Designing a minibinder for a Marinicella MarR family regulator

The binder covers a mostly helical surface of its target, a DNA-binding MarR family transcriptional regulator from Marinicella, where hydrophobic side chains lie among lysines. Nothing here is measured: both structures and binding outcomes are computed.

Target sequence: MKTNQTIRPCDIKGHKSWLSVVKCYLKCQKVMNIKLAKLGLTTAQHELLMNINHKPGMSQQEISDRLLVVKSNTSALLKKLQQRGLIERRKDQQDARVHHLHLTSAGEQLLNQSMSVQIEVVQAMTAVMSEDEIQTNLEIMNRVYHSLDQLP

Starting binder: SEEEEKKIIDAELQKAINELKKMVEEFIAEAAESGEEEDDDEEFPRVFKLMAIQPKFNKLMEKVIDSGNPELLEELIEVEEMFLHN

Each candidate changes the template, the best design so far, and is compared with it. Changed residues are the binder's; the partners they touch are the target's.

Problem 1. Can the candidate with E43W, L50H, I65Y and E80D out-bind the template in prediction? E43 pairs with target K16 and K23, L50 grazes L26 and K30, I65 covers A37 and G40 through T42, and E80 hydrogen-bonds to N33. Solution: No, it falls far short. No reliable complex emerges, so the cause is unclear.

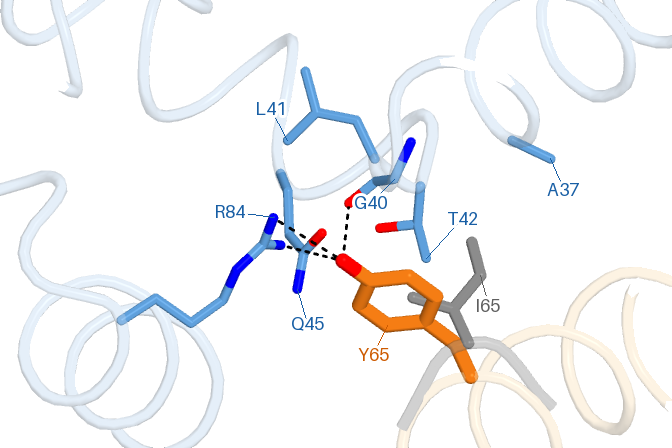
I65Y near target A37, G40, L41 and T42, with the old side chain gray, the new orange and target residues blue. The close-ups each come from a single predicted structure, whose polar contacts are dashed; only those that persist from model to model count as bonds in the text.

Problem 2. Do E43F, M51F, F57Y and F83Y impair predicted binding? E43 pairs with two target lysines, M51 touches W18 and V22, F57 grazes N33, and F83 meets K30. Solution: Yes, it is impaired. Y57 settles against N33, but F43 cannot form salt bridges and binder V47 loses its contacts, perhaps crowded by the new rings.

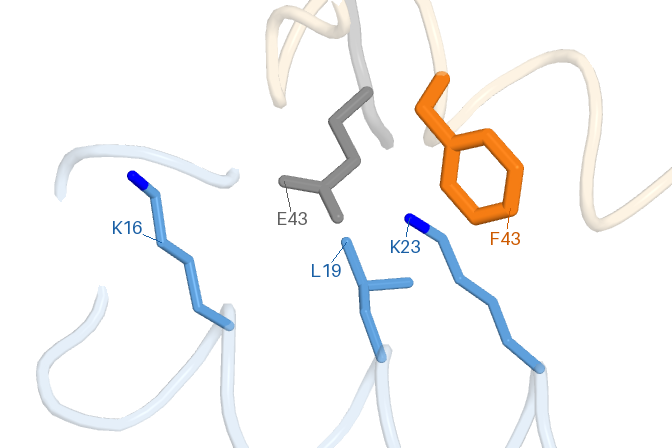
E43F beside target K16, L19 and K23.

Problem 3. Do S34L, L50D, I65V and F83R leave predicted binding better or worse? S34 has no steady partner, L50 and F83 lie by target K30, and I65 spans A37 to T42. Solution: Better, and this becomes the template. D50 packs against L26 and forms a salt bridge with K30, plausibly outweighing R83's like charge nearby. V65 keeps only T42, and L34 makes no lasting contact.

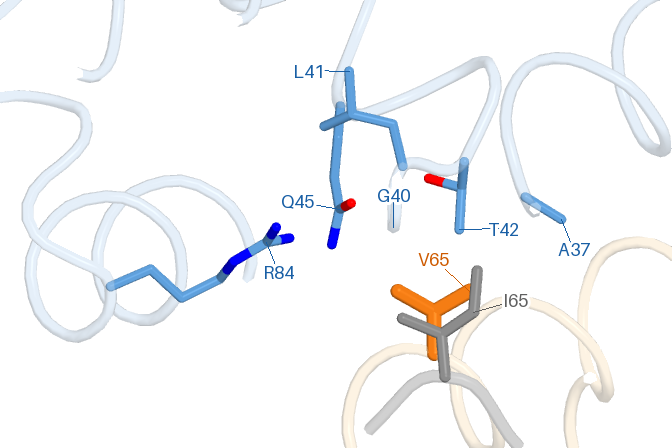
I65V beside target A37, G40, L41 and T42.

Problem 4. Up, down or flat: where do F44A, L73F, I77Y and R83L send predicted binding? F44 touches target P9, L73 and I77 share A37, I77 also reaches K38, and R83 meets K30. Solution: Sharply down. A44 still reaches P9 but offers little hydrophobic surface, and Y77 trades A37 for I34. Either might contribute.

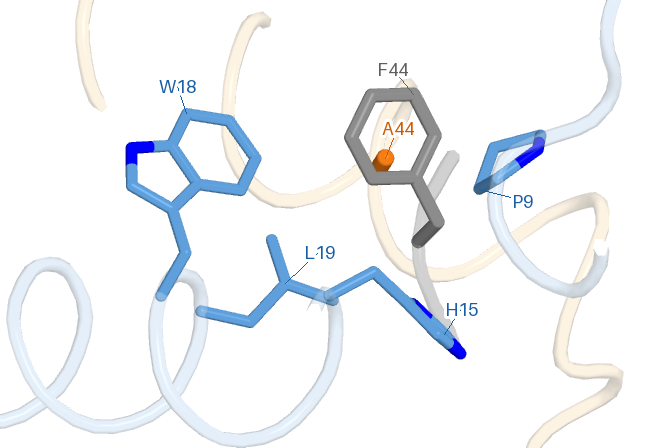
F44A beside target P9, H15, W18 and L19.

Problem 5. D41E, D50P, E62S and E80S would impair modelled recognition: true? D41 and D50 pair with target R8 and K30, E62 touches T42, and E80 bonds to N33. Solution: True, severely. The model finds no convincing placement. Three acids disappear, and proline probably disrupts the binder's second helix.

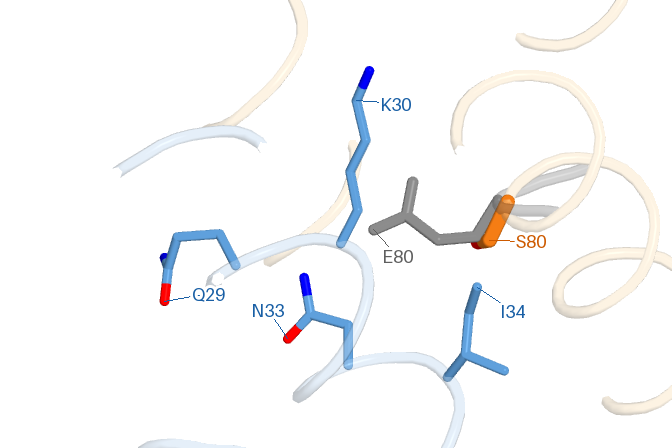
E80S beside target K30, N33 and I34.

Problem 6. Are L73Q and I77W deleterious to predicted binding? Both original residues rest on target A37, and I77 also touches K38. Solution: Yes, strongly. Q73 hardly reaches A37, while W77 lies against I34 and K38. The small, nonpolar alanine seems to suit aliphatic partners better than an amide and a broad ring.

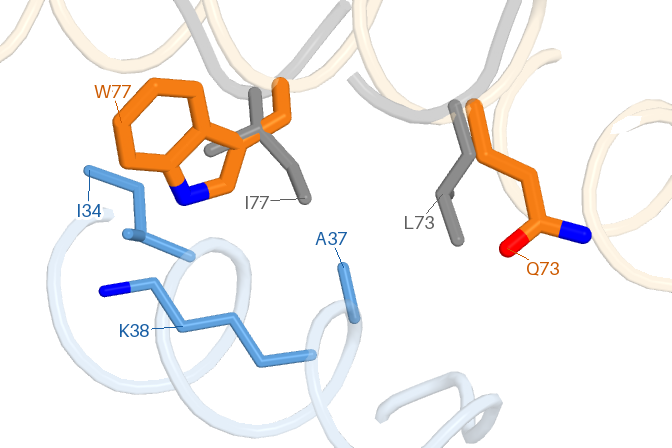
I77W and L73Q near target I34, A37 and K38.

Problem 7. Is the candidate with D40S, D41I, E80D and L84P expected to out-bind the template? D40 and D41 pair with target K16 and R8, E80 bonds to N33, and L84 nestles among K27, K30, V31 and I34. Solution: No, it falls far behind, with no dependable docking. Removing two salt-bridging acids and putting proline into the third helix are both plausible causes.

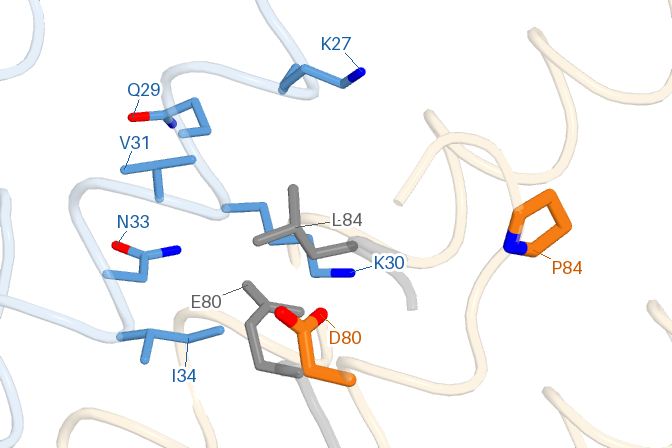
E80D and L84P near target K27, K30, V31, N33 and I34.

Problem 8. Do D41K, E43Y, V47H and M51L weaken computed binding? D41 and E43 pair with target R8, K16 and K23; V47 touches L19 and K23, and M51 touches V22 and L26. Solution: Yes, they do. H47 and L51 keep those contacts, but K41 and Y43 disengage and binder D40 loses its bridge to K16. Lost charge complementarity is the likely reason.

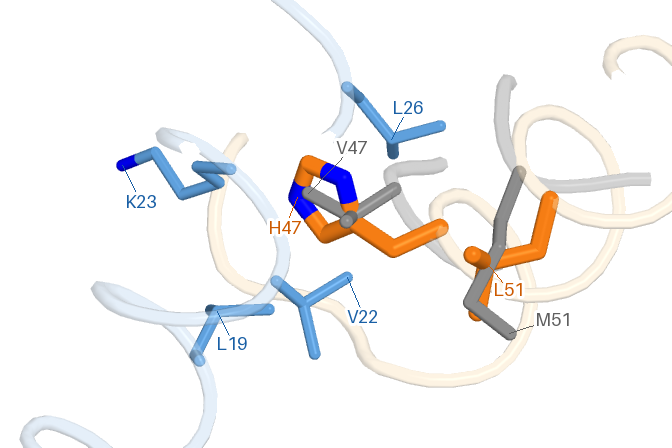
V47H and M51L beside target L19, V22, K23 and L26.

Problem 9. Is predicted binding better or worse after D50L and R83F, which restore two starting residues? D50 touches target L26, and both D50 and R83 meet K30. Solution: Worse. F83 still rests on K30, but L50 only skims its partners. Since relieving R83's like charge does not compensate, the D50 salt bridge probably matters, although the changes are not separated.

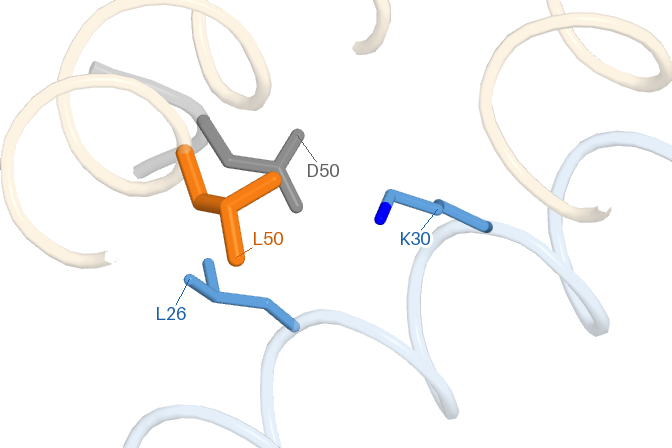
D50L beside target L26 and K30.

Problem 10. Do Q54S and F57M move predicted binding up, down or leave it flat? Q54 leans on target L26, and F57 has no steady partner. Solution: Up, and both join the template. S54 hydrogen-bonds to Q29, while M57 just brushes N33. A short hydroxyl side chain may suit this polar spot, though either change could account for the gain.

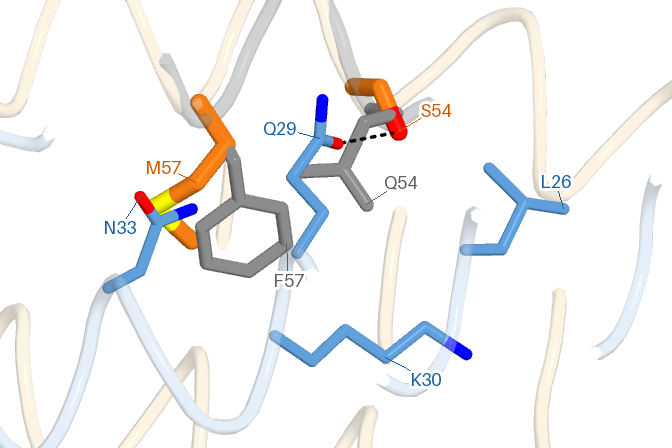
Q54S and F57M near target L26, Q29, K30 and N33.

Problem 11. True or false: D41S, D50L, E62N and E80D would harm modelled recognition? D41 and D50 pair with target R8 and K30, E62 now hydrogen-bonds to T42 and Q45, and E80 to N33. Solution: True, and badly. No trustworthy complex forms. Removing three acids and shortening another probably weakens polar anchors all along the interface.

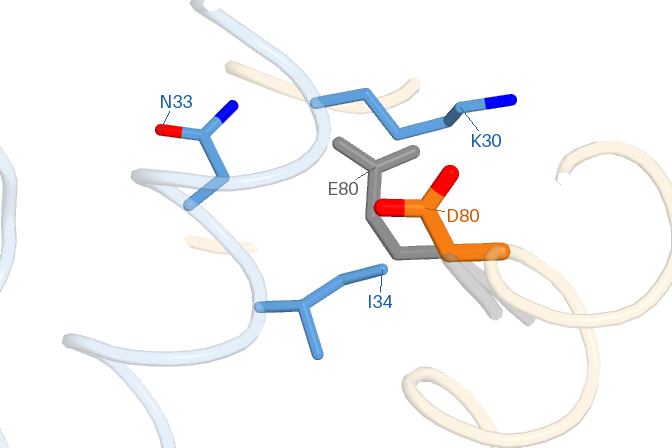
E80D beside target K30, N33 and I34.

Problem 12. Are F44Y, M51W, E62F and L84Y detrimental to predicted binding? F44 covers target P9, H15, W18 and L19; M51 touches V22 and L26; E62 bonds to T42 and Q45; L84 spans K27 to I34. Solution: Yes, detrimental. Both tyrosines keep their partners and W51 adds W18, but F62 cannot make the hydrogen bonds, and binder D66 also loses Q45. Extra bulk apparently fails to replace that polar network.

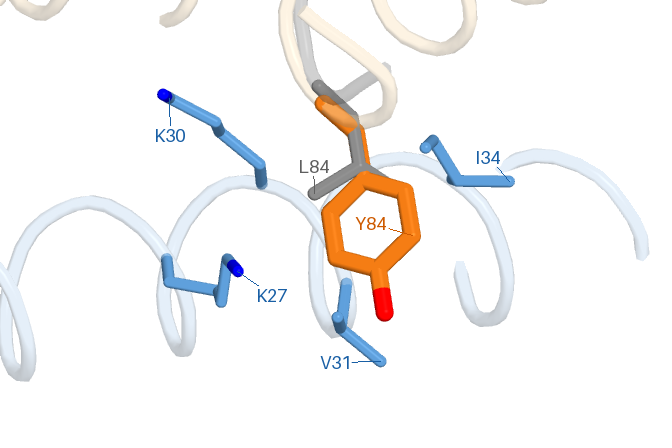
L84Y among target K27, K30, V31 and I34.

Problem 13. Can the F44W and E80Q candidate beat the template's predicted binding? F44 fills the target patch around W18, and E80 lies against K30, N33 and I34. Solution: No, it falls short. Q80 still bonds to N33 but lacks a charge beside K30. W44 swaps W18 for C10, and binder D41 loses its bridge to R8, suggesting the larger ring fits less well.

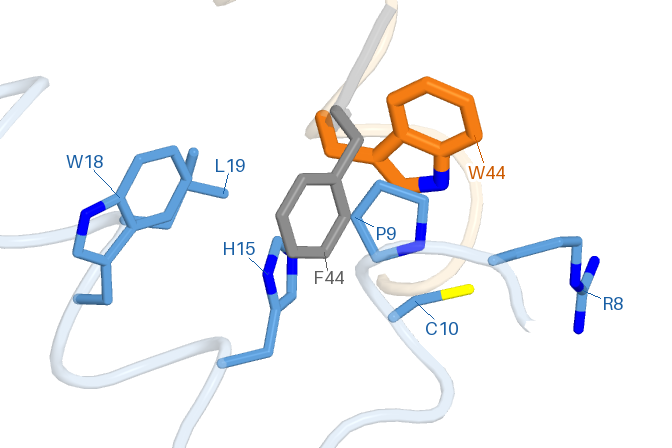
F44W near target R8, P9, C10, H15, W18 and L19.

Problem 14. Do D41E and F48M impair predicted binding? D41 pairs with target R8, and F48 touches W18. Solution: No, it is left about intact, and the template stays. E41 preserves the salt bridge, so charge seems to count more than length. M48 only grazes L19, suggesting that the ring is dispensable.

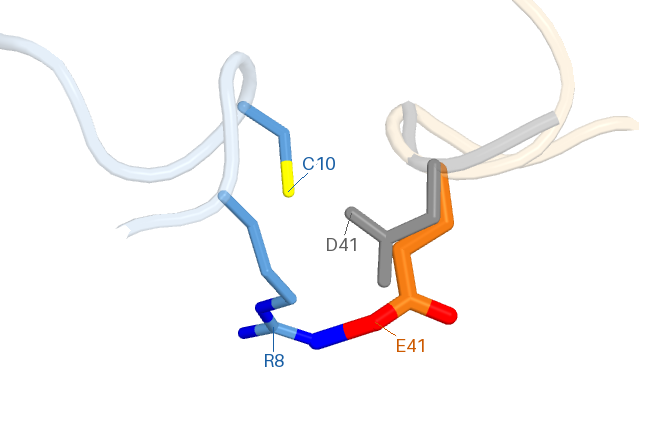
D41E beside target R8 and C10.

Problem 15. Do A16E and E33A make computed binding better or worse? Both sit in the binder's first helix without steady target contacts. Solution: Neither; it looks about equal, and the changes are dropped. The replacements also stay off the target, which probably explains the tie.

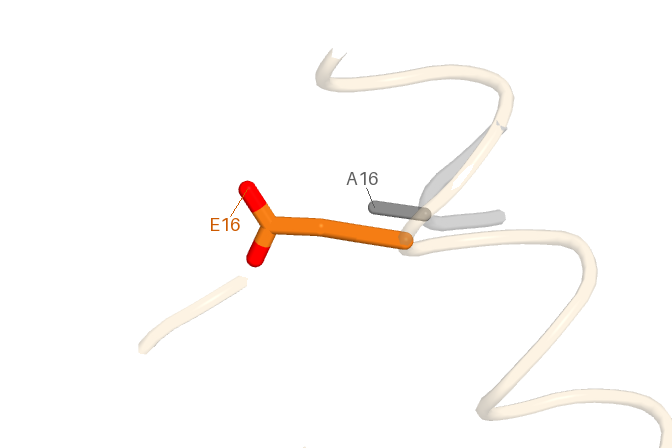
A16E, with no target residue close enough to draw.

Problem 16. Up, down or flat: what do F44K and E81M do to predicted binding? F44 packs against target P9, H15, W18 and L19, while E81 touches I34 and pairs with K38. Solution: Far down, with no credible bound arrangement. Lysine probably suits the largely hydrophobic patch poorly, and methionine cannot form the salt bridge.

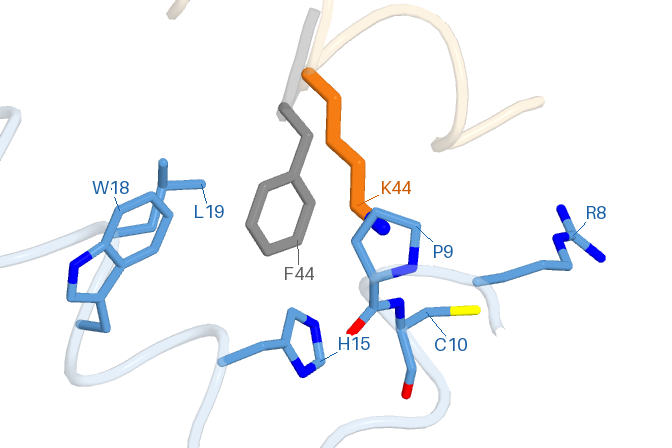
F44K laid onto the template's pose, near target P9, H15, W18 and L19.

Problem 17. I8R and M51A would impair modelled recognition: true? I8 has no steady partner, and M51 touches target V22 and L26. Solution: Not true; it holds about steady, and the template stays. Binder R8 remains off the interface and A51 keeps only L26, so a long side chain seems unnecessary there.

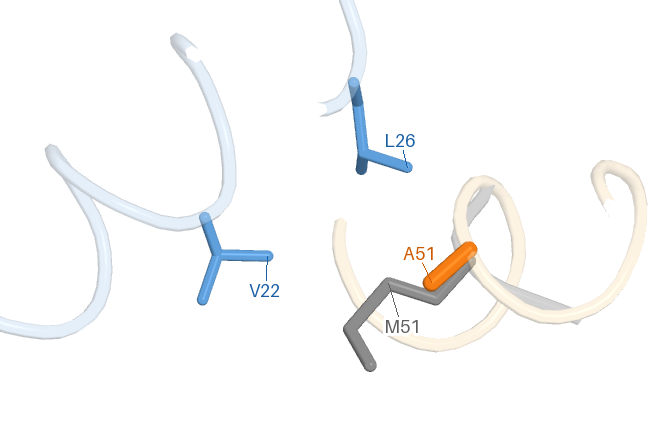
M51A beside target V22 and L26.

The best design is candidate 10, carrying S34L, L50D, Q54S, F57M, I65V and F83R. It is predicted to bind far better than the start, with a confidently modelled interface.

Final binder: SEEEEKKIIDAELQKAINELKKMVEEFIAEAAELGEEEDDDEEFPRVFKDMAISPKMNKLMEKVVDSGNPELLEELIEVEEMRLHN

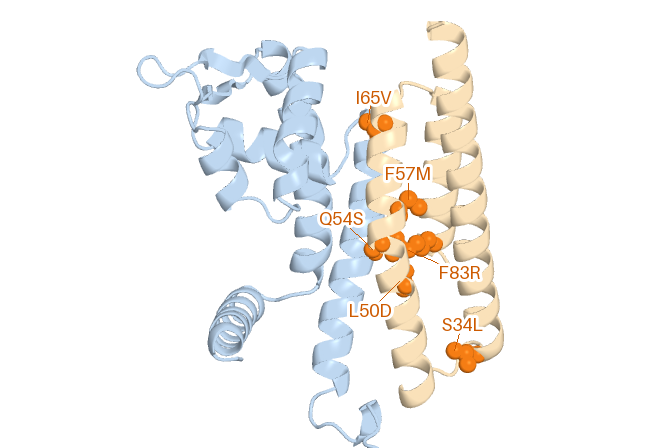
The final complex, target pale blue and binder pale orange, with side chains that differ from the start as orange spheres.

The predictions favor a binder whose second and third helices match the target's positive charges with acids: positions 40, 41, 43, 50 and 81 face target K16, R8, K23, K30 and K38, respectively. They favor hydrogen bonds from binder S54 to target Q29, from E62 to T42 and Q45, and from E80 to N33. Hydrophobic packing comes from binder F44 at target W18, V47 at L19 and V22, aliphatic L73 and I77 at A37, and L84 at V31 and I34. Binder positions 48 and 51 appear more forgiving.

Because changes always come in groups, individual preferences remain inferences. Still, the predictions argue against stripping interface acids, shortening E80, replacing F44, putting proline in the contact helices, or crowding the interface with larger aromatic rings.